Student: An aspartate sits on a loop of our target, a Roadblock/LC7 domain-containing protein from Rhodobacterales, where both chains of an antibody Fv meet it.

The target reads: MDITGRLHSLRETTPGCALVAFGDLSTQLVLRSSAAVQVRQEFLDQLCAQAEHGFCLQDALAGWNTPRGEGSAEVIVVTPQETRIYIRRPGAAQDTACDAILCVCDTESSARTLISPAMTLLHDLSEGA

The starting Fv reads: VH: QVQLVQSGAEVKKPGASVKVSCKASGYTFTNHNMHWVRQAPGQGLEWMGYINPNDGDTNYHQNFKDRVTMTRDTSISTAYMELSRLRSDDTAVYYCARNVHKNTSRLIFGPWGQGTTVTVSS VL: DIVMSQSPSSLSASVGDRVTITCKSSQSFLYSDGSRNYVAWYQQKPGKSPKLLIYWSHFFGSGVPDRFSGSGSGTDFTLTISSLQPEDFATYYCQQTSNPATFGQGTKLEIK

Predicted structure:
Amino acid sequence: MDITGRLHSLRETTPGCALVAFGDLSTQLVLRSSAAVQVRQEFLDQLCAQAEHGFCLQDALAGWNTPRGEGSAEVIVVTPQETRIYIRRPGAAQDTACDAILCVCDTESSARTLISPAMTLLHDLSEGA
Amino acid sequence: QVQLVQSGAEVKKPGASVKVSCKASGYTFTNHNMHWVRQAPGQGLEWMGYINPNDGDTNYHQNFKDRVTMTRDTSISTAYMELSRLRSDDTAVYYCARNVHKNTSRLIFGPWGQGTTVTVSS
Amino acid sequence: DIVMSQSPSSLSASVGDRVTITCKSSQSFLYSDGSRNYVAWYQQKPGKSPKLLIYWSHFFGSGVPDRFSGSGSGTDFTLTISSLQPEDFATYYCQQTSNPATFGQGTKLEIK
């Protein structure tokens, strides 16, 4: 599977999307990315760390009472400049590779369109499809 | 590589019209709005409007709305800007510029065409 | 239309200098789905089309070197060149990215 090609296609088909990256939450490393223009490596590192921290916070809060008992599949961060969305496989809380898709978009509406196709990509990676 | 190549320089008389072309390559033409920006001699940049090449919808700045027509031909990945009832103060370099992002309300431009000089003189 | 005011309108500097160009918008919006003042910066050399340098502080045009940085929010925005090089002498424009797009009047950066 060409991960970089899949990330490129996802970004190119998503309105207002500046960046789609594939990262490992357990190591806080971005492994592959596709950007509309150049981004600096320190920004990619910050995104992956922010994603890990965001999921940790959500998991801690959801542990209070989660009807389905599993961690959240997405984290959304709205800044004055952009909307970021971090997506992982639902129910990936136990003994799992912490693969995530990290995206930067113009609006929350644009960012949310990435949830379904990012889940498909994460699923395909886990199946070796 | 993404490229925008524009038609050549034009000299027009007041009252005439000019039609500038912008041929795109290196990306899916219908995925990105095409904008037109002009620059009068020694002046700054002035946004004129855009066309969505997927459906042909346009959005014009009010200053040009009654004189500008933007069109496209998706079969040759080419956008057009036509400005009518030309005046001497329409003398400028006219640029096409692609929105960096797929069709969005955020207007950020890259790449730009090389520019088309339009001179309006009596 | 949102007016973008750049300062200075021209600037003389030497190779190696740190240069700061400022841009102020006539309106300020702090939240999404209302108008936000997002700024892009462009470089234009004589006889050439503009070239995208930076938008949203973290996104850089092709080949833009690390000495360029952008900052600011609300109404006040800056472009900084940390160590000026010979190829950086050009005119610089800020642009607010809502519809209709509007540009600052430009800052001409000239040699020593």

How should I read its variants?

Tutor: Every structure and outcome here is predicted, and none is measured. Each step is compared with the parent, the best design so far. Numbering runs sequentially along each chain, and your aspartate is target D106.

Student: What does heavy-chain T104S, in CDR-H3, do?

Tutor: It is expected to help greatly, and it joins the parent. Threonine and serine both hydrogen-bond to target D106, so shedding the methyl group may let the loops settle more comfortably. Light-chain D33 gains contact with target T107 and light-chain W56 with target V104, while heavy-chain R106 loses its packing against target D106.

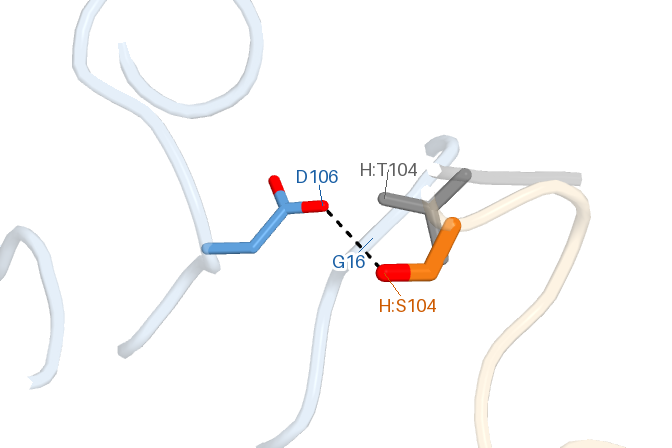
Heavy-chain T104S beside target G16 and D106, with the old side chain gray, the new one orange and the target's residues blue. Here and below, any dashes link polar atoms that lie close in one sampled model; some don't hold up in repeat predictions, and the text doesn't count them.

Student: What about heavy-chain V100I, K102F and S105R, in the same loop?

Tutor: They are expected to help, and all three carry forward. I100 rests against target V37, which valine only grazes. F102 keeps lysine's backbone hydrogen bond with target G16 and its contacts with T13 and P15, adding target E12 and T14. Position 105 stays at the fringe of target D106. Heavy-chain R106 regains that aspartate, and light-chain W56 bonds to the backbone of target Q81, though light-chain D66 loses a backbone bond to target R40. The ring's broader coverage is a plausible cause, but no edit is isolated.

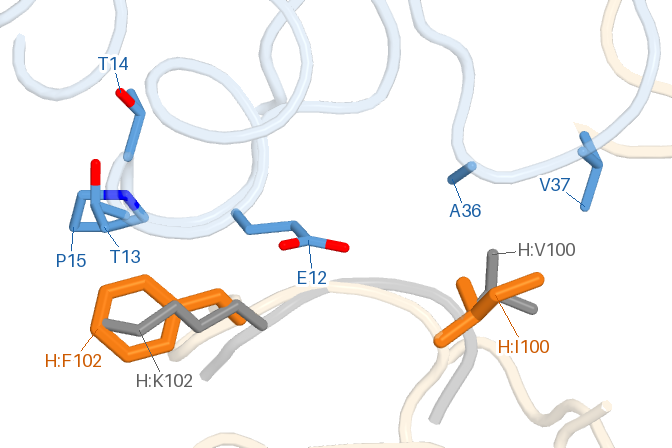
Heavy-chain K102F and V100I with target E12 through P15, A36 and V37.

Student: And light-chain D33G with R36Y, in CDR-L1?

Tutor: That pair is expected to hurt badly, so the parent stays. Glycine gives up D33's contact with target T107. Y36 lies against target T79, whereas arginine skims target P80 and Q81. The new contact may be poor compensation, and glycine may also loosen the loop.

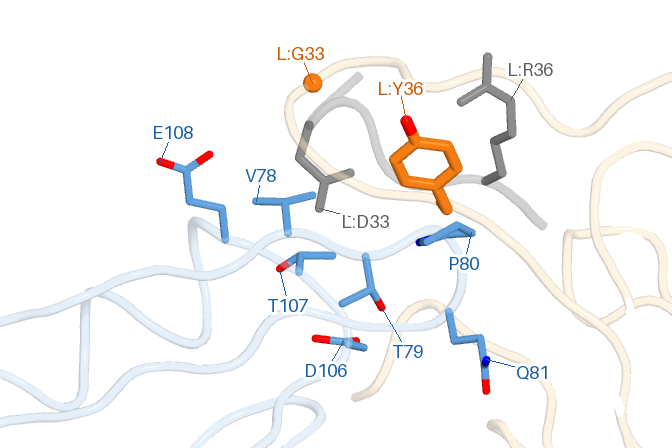
Light-chain R36Y and D33G near target T79, P80, Q81 and T107.

Student: How do heavy-chain N31R and N103M fare with light-chain H58S?

Tutor: They are expected to hurt. Position 31, in CDR-H1, remains marginal near target E12, and M103 only brushes target P15, where asparagine fits closely. In CDR-L2, S58 still meets target F43, presumably with less surface than a ring offers, and light-chain G61 loses its backbone hydrogen bond to target Q38. Several small losses may add up.

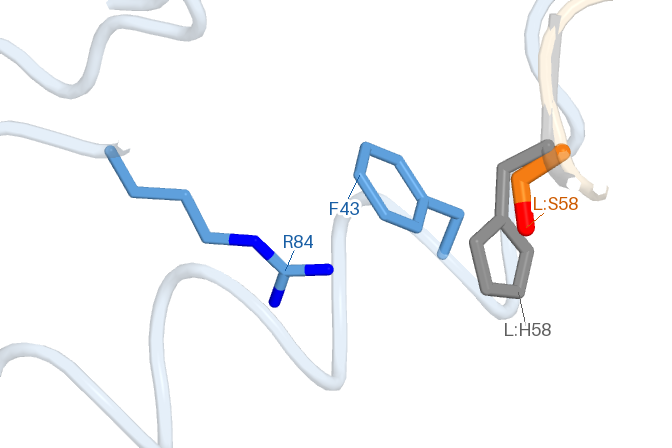
Light-chain H58S beside target F43 and R84.

Student: What comes of heavy-chain F102Q and R105L?

Tutor: The expected effect is neutral, and the parent is retained. Q102 keeps the backbone bond with target G16 and touches target E12 and T14, trading the T13 and P15 contacts for a hydrogen bond to E12's backbone. L105 bonds through its backbone to target D106 and leans on T107. Gains and losses may cancel, so a ring at 102 does not appear essential.

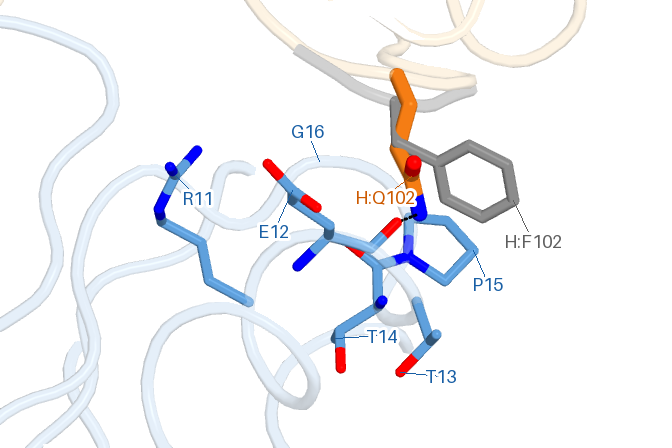
Heavy-chain F102Q along target R11 through G16.

Student: Suppose heavy-chain F102A and S104L come with light-chain H58M.

Tutor: This is expected to hurt severely. No reliable pose emerges, so only the old contacts can guide us. Alanine removes the ring covering target E12 through P15, leucine lacks the hydroxyl for target D106, and methionine replaces the ring against target F43. Any of these could contribute.

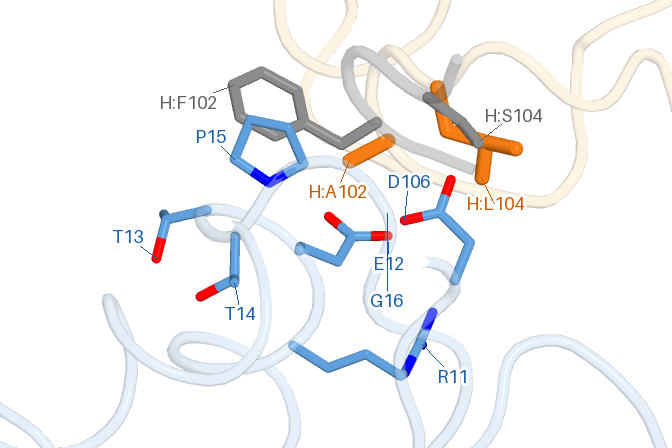
Heavy-chain F102A and S104L with target R11 through G16 and D106.

Student: And heavy-chain F102V with light-chain S35A?

Tutor: The pair is expected to hurt. V102 holds on to target E12, P15 and the G16 backbone bond, but loses T13 and T14. In CDR-L1, position 35 hardly reaches target D106 either way, while light-chain R36 gains contact with target P80. Valine's shorter reach is a possible explanation, though S35A may share the cost.

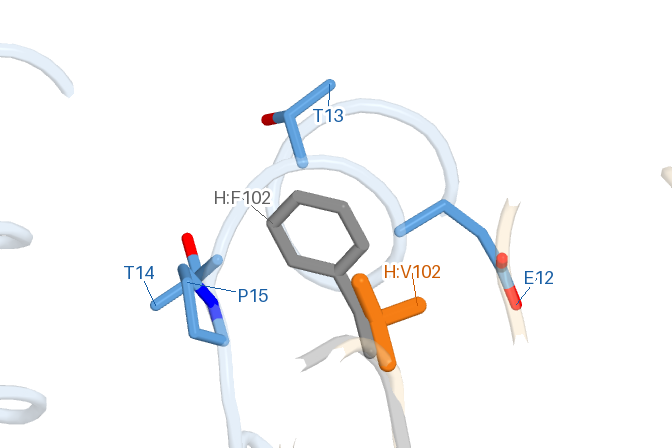
Heavy-chain F102V beside target E12, T13, T14 and P15.

Student: What happens with heavy-chain H101Y plus light-chain S35H and F59V?

Tutor: They are expected to hurt greatly, and the complex cannot be placed with confidence. In the parent, H101 sits against target G16 and A18, and S35 is peripheral. F59, in CDR-L2, fills a hydrophobic patch of target A18, L19, V37, V39, F43 and V104. Valine probably underfills that patch, and tyrosine may crowd histidine's place.

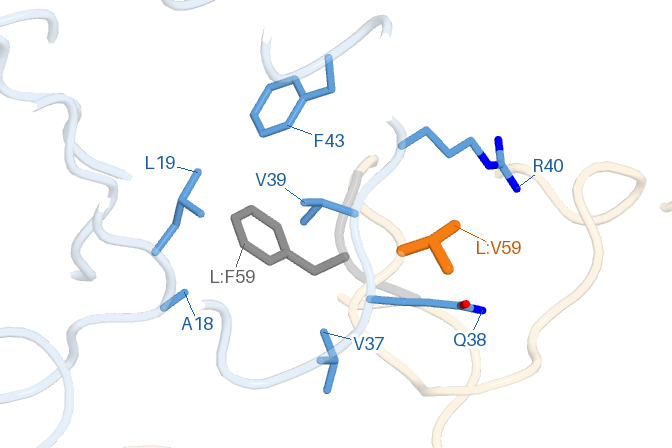
Light-chain F59V, laid onto the parent's pose, among target A18, L19, V37, V39 and F43.

Student: How about heavy-chain N103I and light-chain F60H?

Tutor: These too are expected to hurt badly, leaving the pose uncertain. The parent's N103 lies on target P15, while F60 pairs backbones with target Q38 and rests against Q38 and R40. Histidine could in principle keep that backbone bond, so side-chain fit or loop shape may be responsible, at either position.

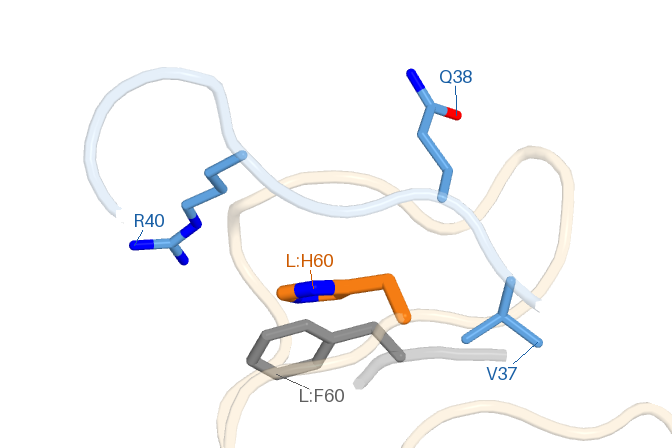
Light-chain F60H beside target V37, Q38 and R40.

Student: What do heavy-chain S104Y and light-chain D33E do?

Tutor: They are expected to hurt a great deal. Y104 presses against target G16, A18 and D106 without serine's hydrogen bond, and E33 no longer holds target T107. The pose shifts, separating heavy-chain H101 from target G16, heavy-chain R106 from target D106, and light-chain W56 from target A18. Tyrosine seems to make its contacts at its neighbours' expense.

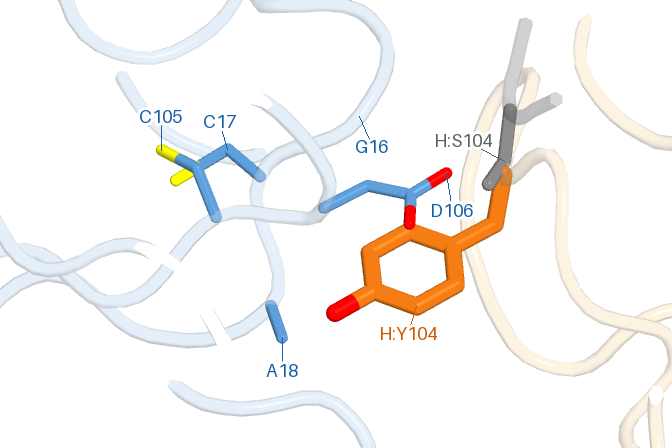
Heavy-chain S104Y among target G16, C17, A18, C105 and D106.

Student: And heavy-chain S104D with light-chain G34F?

Tutor: This step is expected to hurt severely, with no trustworthy pose to inspect. Aspartate would put a negative charge beside target D106, where serine offers a hydrogen bond. G34 has no stable contact with the target, but CDR-L1 may need its backbone freedom.

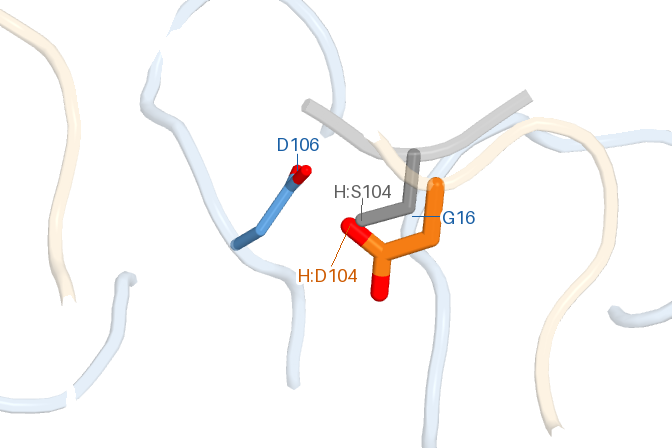
Heavy-chain S104D beside target G16 and D106.

Student: What about heavy-chain I100V and R105N?

Tutor: They are expected to help, and both enter the parent. The restored V100 only grazes target A36 and V37, giving up isoleucine's closer fit on V37. N105, like arginine, scarcely reaches target D106. These contacts do not explain the gain.

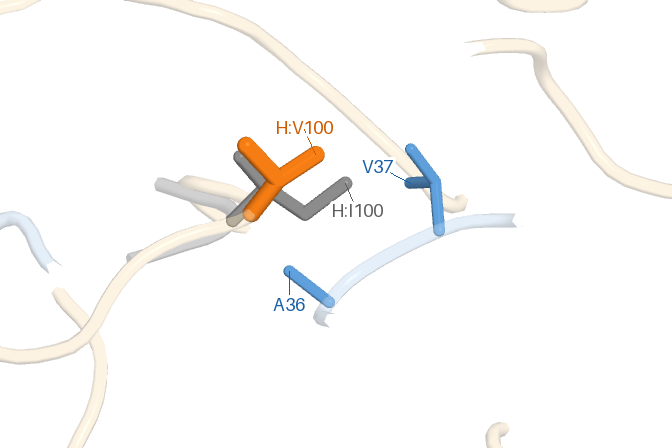
Heavy-chain I100V beside target A36 and V37.

Student: How do light-chain S35K, Y38H and H58M compare with that parent?

Tutor: Together they are expected to hurt greatly. K35 loses serine's faint contact with target D106, while H38 still meets target Q81 and M58 still meets target F43. Light-chain D33 leaves target T107, although new hydrogen bonds link light-chain R36 to target T83 and the light-chain P65 backbone to target R40. CDR-L1 may be rearranging, but the contacts leave the size of the loss unexplained.

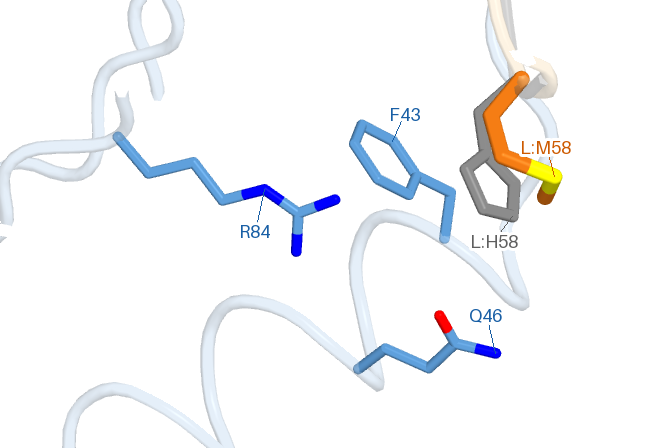
Light-chain H58M near target F43, Q46 and R84.

Student: What follows from heavy-chain H101I and F102I?

Tutor: They are expected to hurt badly. I101 adds target C17 to histidine's G16 and A18, but I102 keeps only target E12 and the G16 backbone bond. Heavy-chain V100 gains target V37, and heavy-chain R106 forms a salt bridge with target D106 and a bond to Q81's backbone. Meanwhile, light-chain Y55 loses target V37, and light-chain W56 loses target A18 and V104. The lost aromatic packing may outweigh the additions.

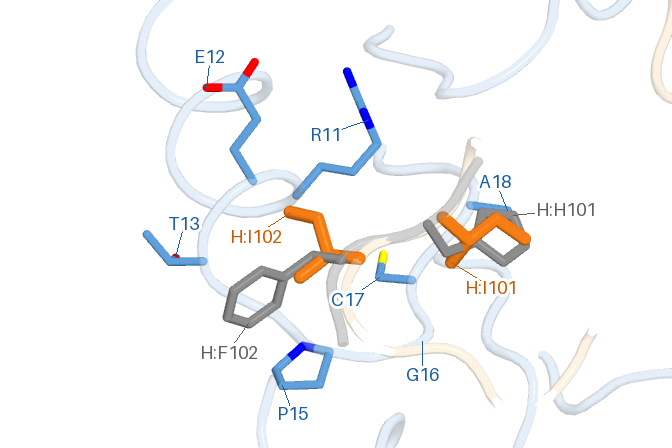
Heavy-chain F102I and H101I with target E12, T13 and P15 through A18.

Student: And heavy-chain F102I with light-chain Y38R and F59L?

Tutor: The combination is expected to hurt severely, and no dependable pose results. Three rings go at once: F102 from target E12 through P15, Y38 from target Q81, and F59 from the hydrophobic patch. Isoleucine and leucine remain hydrophobic, so shape may matter, but arginine's added charge could also be the problem.

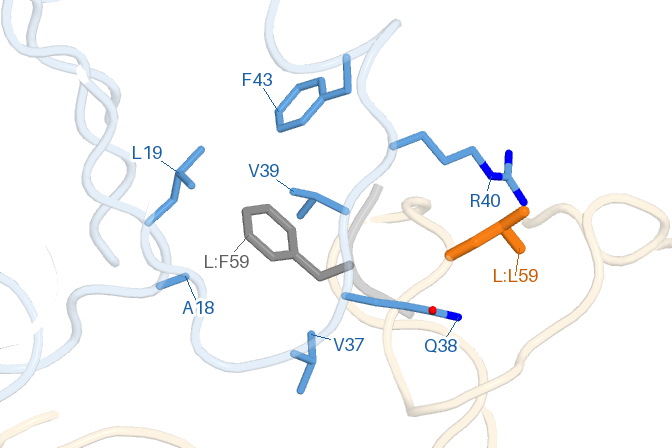
Light-chain F59L, laid onto the parent's pose, among target A18, L19, V37, V39 and F43.

Student: What about heavy-chain F102W and R106S with light-chain S35L?

Tutor: They are expected to hurt greatly. W102 retains target T13 through P15 and the G16 backbone bond but loses E12. Heavy-chain S106 only skims target D106, where arginine lies close, and L35 loses serine's slight touch there. Hydrogen bonds from light-chain S57 to target Q81 and from the light-chain G61 backbone to target Q38 also disappear, suggesting a disturbance across both chains.

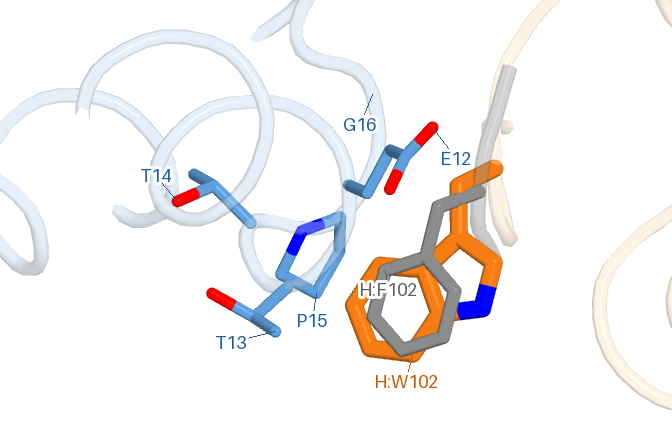
Heavy-chain F102W along target E12 through G16.

Student: Which design ranks best overall?

Tutor: The one carrying heavy-chain K102F, T104S and S105N, with V100 restored and the light chain unchanged. It is expected to bind far better than the start, and its interface is confidently modelled.

Its sequence is: VH: QVQLVQSGAEVKKPGASVKVSCKASGYTFTNHNMHWVRQAPGQGLEWMGYINPNDGDTNYHQNFKDRVTMTRDTSISTAYMELSRLRSDDTAVYYCARNVHFNSNRLIFGPWGQGTTVTVSS VL: DIVMSQSPSSLSASVGDRVTITCKSSQSFLYSDGSRNYVAWYQQKPGKSPKLLIYWSHFFGSGVPDRFSGSGSGTDFTLTISSLQPEDFATYYCQQTSNPATFGQGTKLEIK

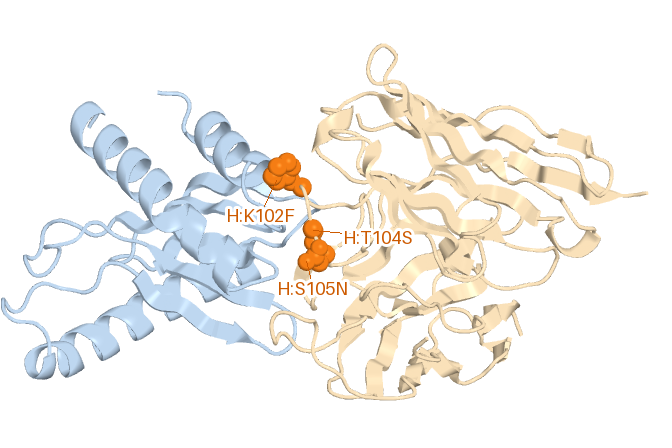
The whole final complex, with the target pale blue, the binder pale orange and side chains that differ from the start as orange spheres.

Student: So what does this target want from a binder?

Tutor: The predictions favor a small hydroxyl side chain at heavy-chain 104, facing target D106. Serine over threonine is the only preference isolated by a single edit, so the rest is inferred from combinations.

On the heavy chain, they favor H101 against target G16 and A18, N103 on target P15, and R106 beside target D106. Position 102 seems to need enough reach to lie along target E12 through P15 while its backbone bonds to G16. Phenylalanine suits it, and glutamine is tolerated alongside R105L.

On the light chain, they favor keeping the CDR-L2 rings: W56 by target Q81 and V104, H58 on target F43, F59 in the hydrophobic patch, and F60 along target Q38 and R40. The best model also keeps light-chain D33 on target T107 and the salt bridge from light-chain D66 to target R40.

They disfavor bulk or negative charge at heavy-chain 104, aliphatic replacements for the interface rings, and new contacts that displace existing packing.